# Shaping a minibinder against an acyl carrier protein

The binder covers a patch of helices and loops on an acyl carrier protein from Actinomycetes, where exposed methionine, valine and tryptophan side chains lie among serines, threonines and acidic residues.

Target sequence: MSDTAIDTSAEAIADWLTGRVAYYLDRPADELRPDVKLVEYGLDSVYGMSIITEIEDRYDLELESTLAWDHPTIGAITAYLHGLVGQR

Starting 74-residue binder: SNFHPLGNYSEEEVRALLEELERLMRRLGVERLPEEVKELYREIWRYVDEGNYLDPEAVEKIFEAIRIVREALQ

Structure prediction before any mutation:
Amino acid sequence: MSDTAIDTSAEAIADWLTGRVAYYLDRPADELRPDVKLVEYGLDSVYGMSIITEIEDRYDLELESTLAWDHPTIGAITAYLHGLVGQR
Amino acid sequence: SNFHPLGNYSEEEVRALLEELERLMRRLGVERLPEEVKELYREIWRYVDEGNYLDPEAVEKIFEAIRIVREALQ
């Protein structure tokens, strides 16, 4: 059982997001780098849509599915999400 | 040629079309997406990732996917 509220630090967001991307890629999370474009790992765009939904559910956000257009890496998505959760 | 009635689009217009497509796809639900739509969506994102989102073929694929998803939502 989780004993904490969702940690919204940049590090926590990055760790969680990396784990979800690794899951969809069926790869170890420690092979993923925050500065590599997700398309370079071969992430399927339909799986990308699923990840956006998971982010929305976890952080109680409404996101555009075109998020990956401007934020094509785990690092960029993390910084963007961290900014959004900090504004509320 | 056969079907290019749409003319030139700006980046902002292509983004809006893709956002509309994605909104419709999410409304229908990933599990209900026709395979044809999923393939079009993968192709569209290949254009985007390559920086070729203004290519008329990319825009045509967005419109085609929208048409199919709208039919599935009826």

Every structure and binding outcome here is computed, not measured. Each mutant is built on the template, meaning the best design so far. Residues belong to the binder unless marked as the target's.

## 1. p.Met25Phe

Met25, in helix 1, rests against target Met49. Is predicted binding preserved, improved or reduced following p.Met25Phe?

Prediction: Greatly reduced. The mutant cannot be placed reliably on the target. A rigid ring may not fit where flexible methionine does.

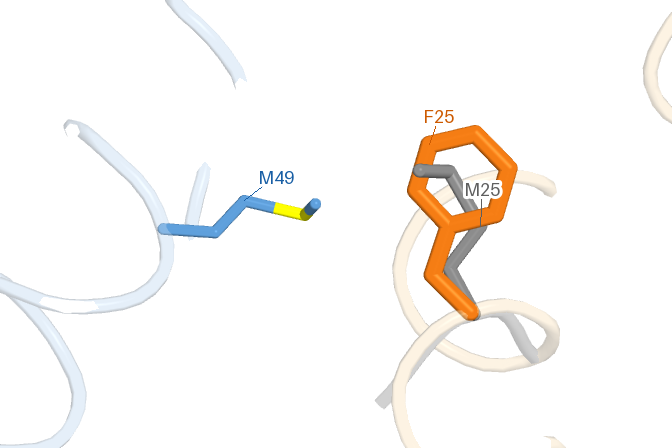
Close-up of p.Met25Phe by target Met49, with the old side chain gray, the new one orange and the target blue. Dashes in these pictures mark polar contacts in a single prediction; the text follows the consensus of the predictions, so the two can differ.

## 2. p.Glu22Gly + p.Val48Ile

Glu22 (helix 1) touches target Met49 and Ser65 and hydrogen-bonds to the target's Thr66 backbone; Val48 (helix 2) meets target Trp69. Does p.Glu22Gly + p.Val48Ile cost any predicted binding?

Prediction: No, it gains greatly and becomes the template. Gly22 only grazes the target, Ile48 keeps its partner, and Glu19 gains a hydrogen bond to the target's Ser65 backbone. Removing glutamate may relieve crowding or repulsion, but this pair alone cannot assign credit.

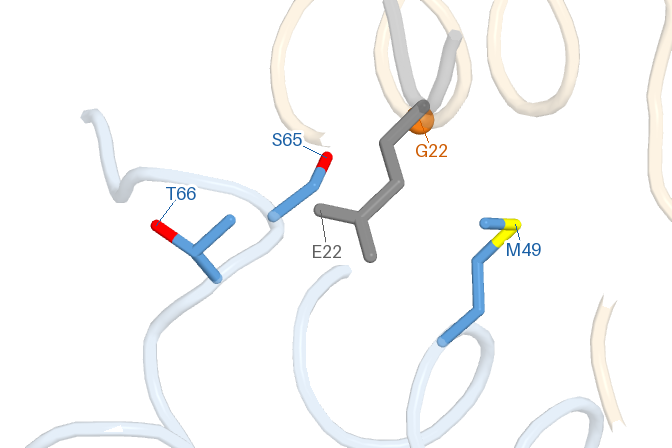
Substitution p.Glu22Gly by target Met49, Ser65 and Thr66.

## 3. p.Glu11Asp + p.Arg15Ser

In helix 1, Glu11 brushes target Trp69, while Arg15 lies against that ring and forms a salt bridge with target Asp70. Say we engineer in p.Glu11Asp + p.Arg15Ser: gain, loss or no real change?

Prediction: A large loss. Asp11 makes no lasting contact and Ser15 hardly reaches the target. The missing salt bridge plausibly contributes.

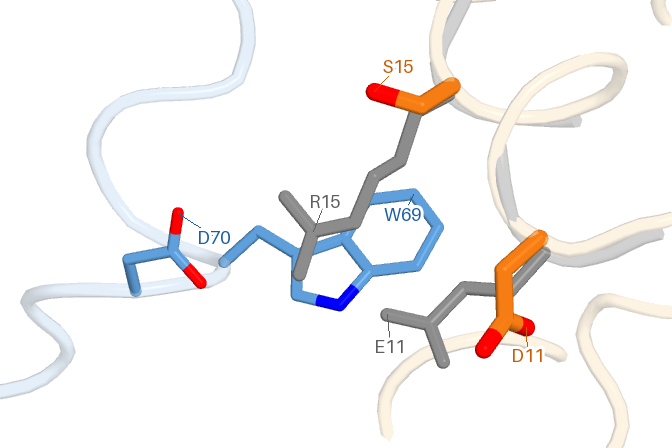
Substitutions p.Glu11Asp + p.Arg15Ser by target Trp69 and Asp70.

## 4. p.Gly22Asp + p.Trp45Phe

Gly22 skims target Met49 and Ser65; Trp45 (helix 2) spans target Ser45, Thr66, Ala68 and Trp69. How does predicted binding fare following p.Gly22Asp + p.Trp45Phe?

Prediction: Sharply reduced. Asp22 hydrogen-bonds to target Ser65, but Phe45 retains only target Ser45. The smaller ring, the restored acid or both may be responsible.

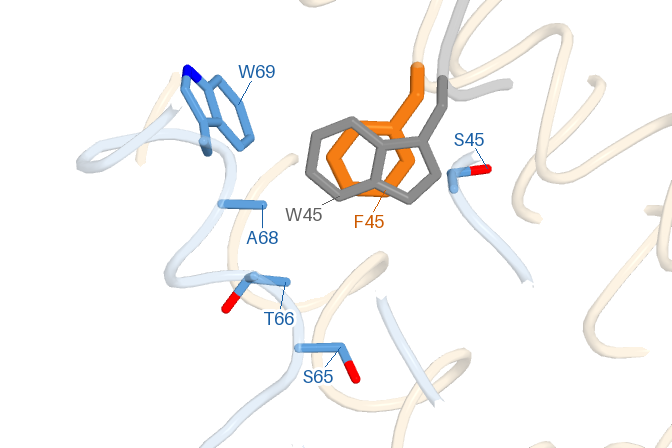
Substitution p.Trp45Phe by target Ser45, Thr66, Ala68 and Trp69.

## 5. p.Arg23Gly + p.Arg26Asp

In helix 1, Arg23 grazes target Ser65; Arg26 touches target Met49 and pairs with target Glu56. Does p.Arg23Gly + p.Arg26Asp cost us anything?

Prediction: Yes, a great deal of binding. Gly23 disengages and Asp26 has no salt bridge. Losing positive charge and adding an acid probably suits this acidic surface poorly.

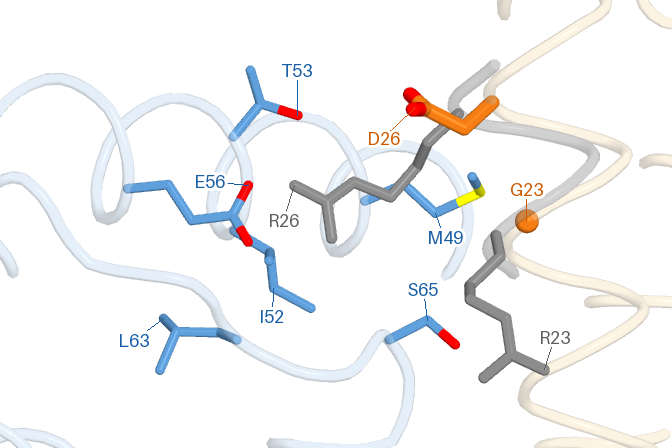
Substitutions p.Arg23Gly + p.Arg26Asp by target Met49, Glu56 and Ser65.

## 6. p.Leu18Gln + p.Arg42Tyr

Leu18 (helix 1) sits against target Thr66 and Trp69; Arg42 (helix 2) touches target Val46 and salt-bridges to target Asp44. Say we introduce p.Leu18Gln + p.Arg42Tyr: gain, loss or neither?

Prediction: A large loss. Gln18 keeps the same neighbors, while Tyr42 merely brushes target Ser45. Likely costs are the broken charge pair and a polar amide beside tryptophan.

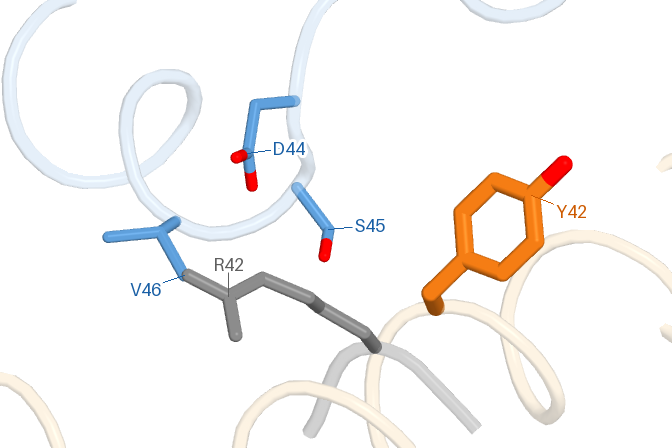
Substitution p.Arg42Tyr by target Asp44, Ser45 and Val46.

## 7. p.Val30Ile

Val30, in a loop, contacts target Met49. Is predicted binding preserved, improved or reduced following p.Val30Ile?

Prediction: Preserved. The longer Ile30 also reaches target Ser50, without evident benefit. The template keeps valine.

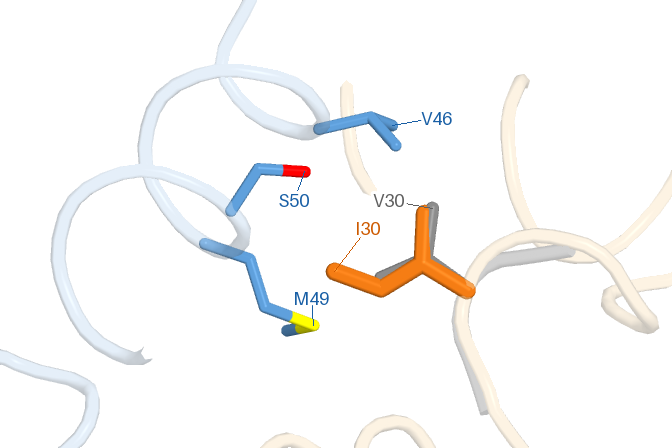
Substitution p.Val30Ile by target Met49 and Ser50.

## 8. p.Glu19His + p.Tyr41Ser

Glu19 (helix 1) hydrogen-bonds to the target backbone at Ser65 and Thr66; Tyr41 (helix 2) covers target Ser45, Val46 and Met49. Does p.Glu19His + p.Tyr41Ser cost any predicted binding?

Prediction: Yes, heavily. No dependable bound arrangement emerges. Lost hydrogen bonds, lost aromatic packing or both could explain this.

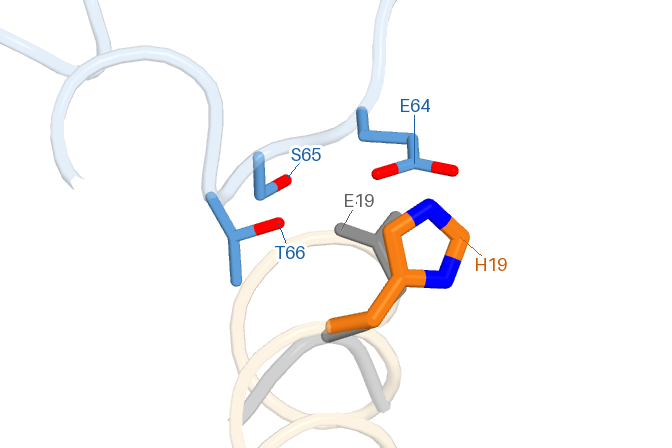
Substitution p.Glu19His, laid onto the template's pose, by target Glu64, Ser65 and Thr66.

## 9. p.Arg15Phe

Arg15 engages target Trp69 and Asp70. Say we engineer in p.Arg15Phe: gain, loss or no real change?

Prediction: Loss. Phe15 lies against target Thr66 and Trp69, but that packing apparently cannot replace the salt bridge.

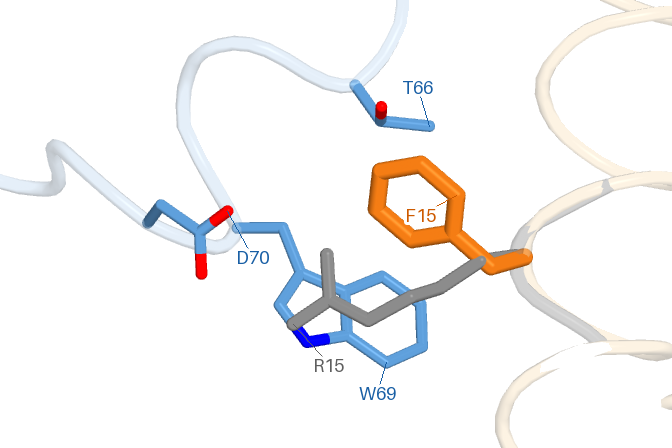
Substitution p.Arg15Phe by target Thr66, Trp69 and Asp70.

## 10. p.Tyr41Arg

Tyr41 lies across target Ser45, Val46 and Met49. Is predicted binding preserved, improved or reduced following p.Tyr41Arg?

Prediction: Greatly reduced. The binder's placement becomes uncertain. This largely nonpolar patch probably prefers a ring to a flexible, charged chain.

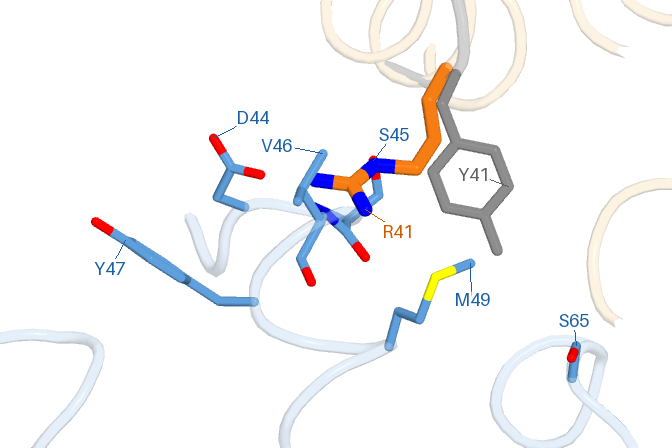
Substitution p.Tyr41Arg, laid onto the template's pose, by target Ser45, Val46 and Met49.

## 11. p.Glu19Tyr

Glu19 hydrogen-bonds to target Ser65 and Thr66 while sitting near the like charge of target Glu64. Does p.Glu19Tyr cost us anything?

Prediction: Yes, binding weakens. Tyr19 touches only target Glu64. The glutamate's hydrogen bonds seem to outweigh any repulsion.

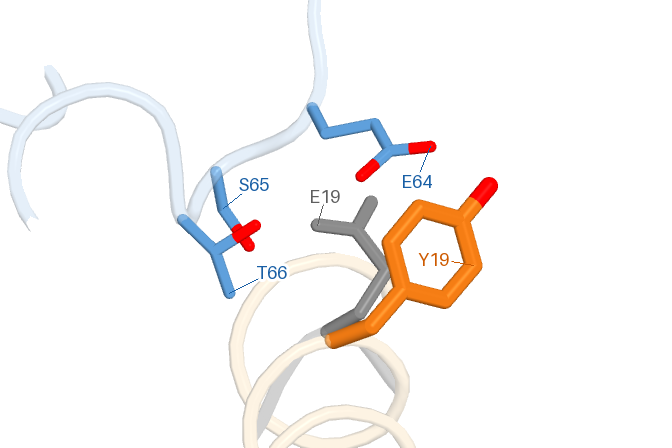
Substitution p.Glu19Tyr by target Glu64, Ser65 and Thr66.

## 12. p.Arg26Lys

Arg26 leans on target Met49 and salt-bridges to target Glu56. Say we introduce p.Arg26Lys: gain, loss or no real change?

Prediction: Gain, and this mutant becomes the template. Lys26 keeps both interactions and adds a hydrogen bond to the target's Leu63 backbone. Nearby contacts shift, with the Leu18 backbone now bonding to target Ser65 as Glu19 releases it. Lysine's compact charged tip may fit better here.

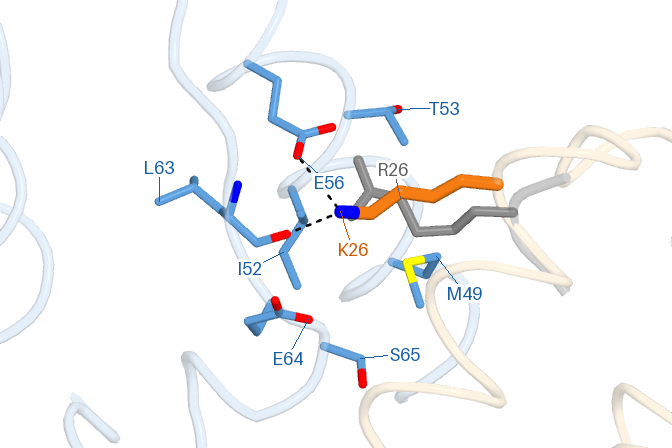
Substitution p.Arg26Lys by target Met49, Glu56 and Leu63.

## 13. p.Tyr53Val

Tyr53, in a loop, flanks target Trp69. Is predicted binding preserved, improved or reduced following p.Tyr53Val?

Prediction: Preserved. Val53 still reaches the tryptophan, suggesting that a ring is optional. The template keeps tyrosine.

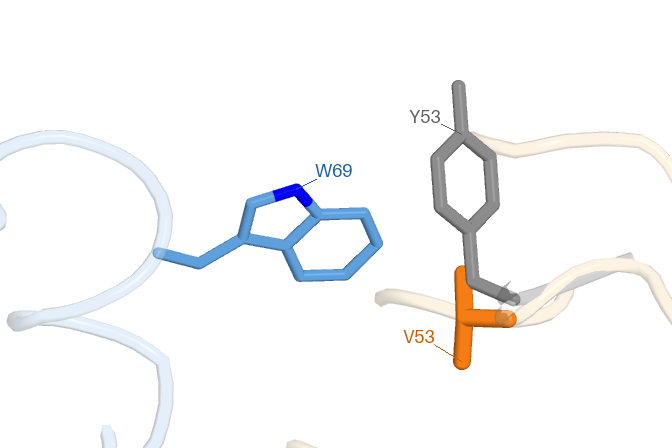
Substitution p.Tyr53Val by target Trp69.

## 14. p.Leu18Phe

Leu18 contacts target Thr66 and Trp69, and its backbone bonds to target Ser65. Does p.Leu18Phe cost us anything?

Prediction: No cost; binding holds. Phe18 keeps these partners, while gains and losses elsewhere may cancel out. Leucine stays.

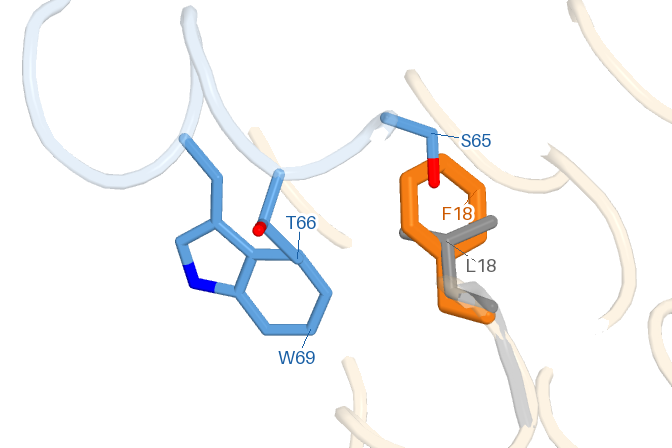
Substitution p.Leu18Phe by target Ser65, Thr66 and Trp69.

## 15. p.Arg15Gly

Arg15 still rests on target Trp69 and pairs with target Asp70. Say we engineer in p.Arg15Gly: gain, loss or neither?

Prediction: Loss. Gly15 makes only glancing contact, and Ile48 slips off target Trp69. As with serine and phenylalanine, the absent salt bridge is a likely cause.

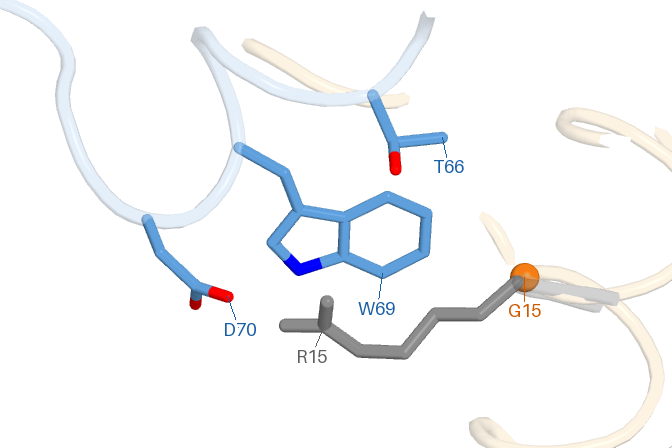
Substitution p.Arg15Gly by target Trp69 and Asp70.

## 16. p.Tyr41Trp

In this template, Tyr41 touches target Ser45 and Val46. Is predicted binding preserved, improved or reduced following p.Tyr41Trp?

Prediction: Preserved. Trp41 adds contact with target Met49 and a hydrogen bond to the target's Ser45 backbone, yet either aromatic ring appears sufficient. Tyrosine stays.

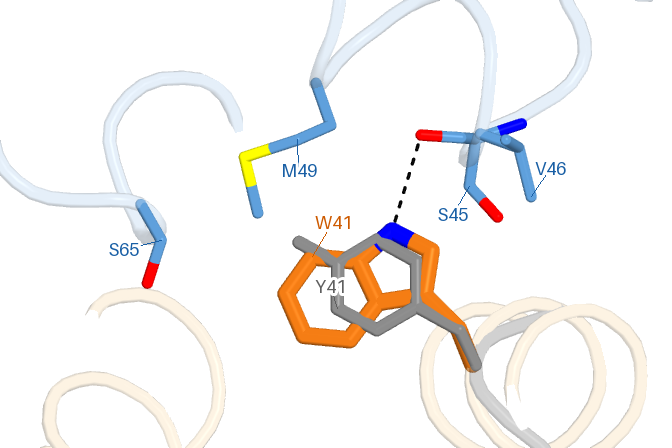
Substitution p.Tyr41Trp by target Ser45, Val46 and Met49.

## 17. p.Tyr53Phe

Tyr53 borders target Trp69. Does removing its hydroxyl through p.Tyr53Phe cost us anything?

Prediction: No, binding holds. Phe53 maintains the contact, so the hydroxyl seems dispensable. The template is unchanged.

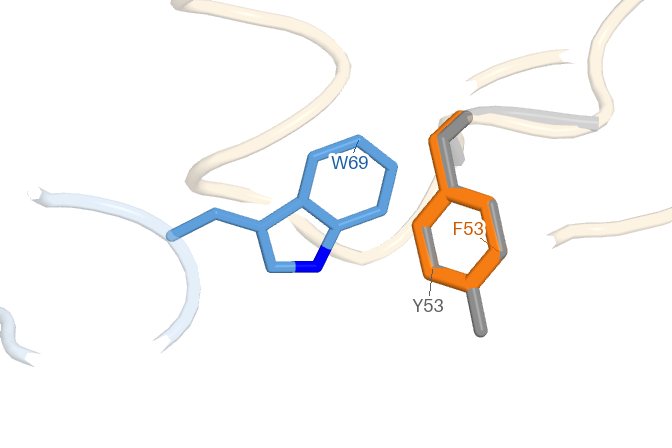
Substitution p.Tyr53Phe by target Trp69.

## 18. p.Ile48Val

Ile48 sits against target Trp69. Say we restore the starting residue with p.Ile48Val: gain, loss or no real change?

Prediction: No real change, and isoleucine stays. Val48 makes the same contact. This reversal points to p.Glu22Gly as the likely source of mutant 2's gain.

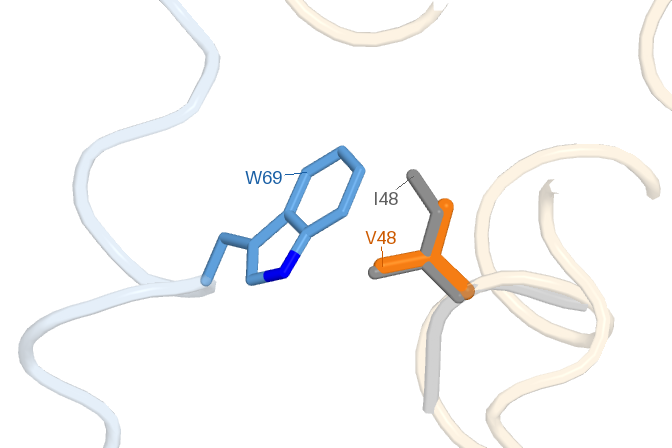
Substitution p.Ile48Val by target Trp69.

## 19. p.Glu11Met

Glu11 now lies against target Trp69. Is predicted binding preserved, improved or reduced following p.Glu11Met?

Prediction: Preserved. Met11 touches the ring while Arg15 loses contact with it, perhaps an even trade. Glutamate stays.

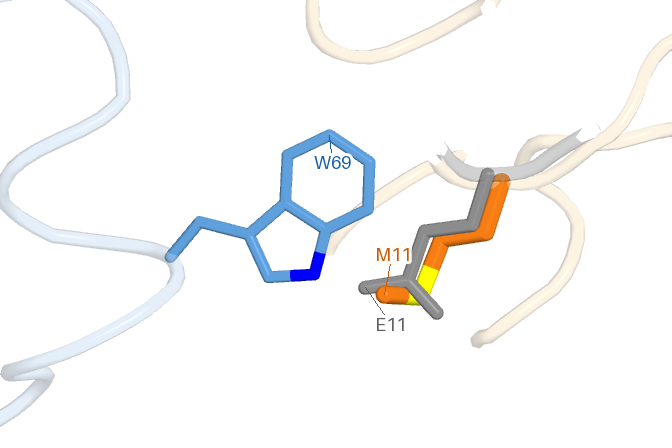
Substitution p.Glu11Met by target Trp69.

## What this target wants from a binder

The best design is mutant 12, carrying p.Glu22Gly + p.Arg26Lys + p.Val48Ile. It is predicted to bind far better than the starting design, with a confidently modelled interface.

Final sequence: SNFHPLGNYSEEEVRALLEELGRLMKRLGVERLPEEVKELYREIWRYIDEGNYLDPEAVEKIFEAIRIVREALQ

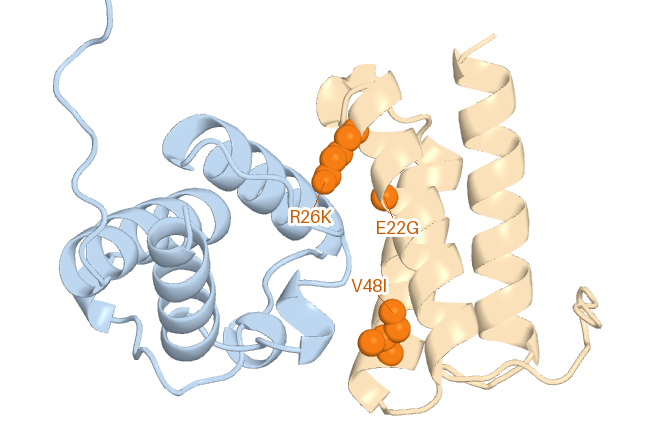
The final complex, with the target pale blue, the binder pale orange and side chains changed from the start as orange spheres.

The predictions favor a nonpolar center bordered by positive charges. Target Trp69 is surrounded by Trp45 and hydrophobic side chains at binder positions 18, 48 and 53, each of which tolerates some change in size. The target's Val46 and Met49 patch suits an aromatic ring at binder position 41, flexible methionine at 25 and a branched hydrophobic residue at 30.

Around that center, the models favor Arg15 facing target Asp70, Lys26 facing target Glu56 and probably Arg42 facing target Asp44. Along the target's Ser65 and Thr66 loop, they favor hydrogen bonding from Glu19 and the minimal bulk of Gly22.

The predictions argue against removing those salt bridges, placing phenylalanine at binder position 25, arginine at 41 or tyrosine at 19. Acids at 22 or 26, a polar residue at 18 and a smaller ring at 45 also look unfavorable, though that evidence comes from paired substitutions.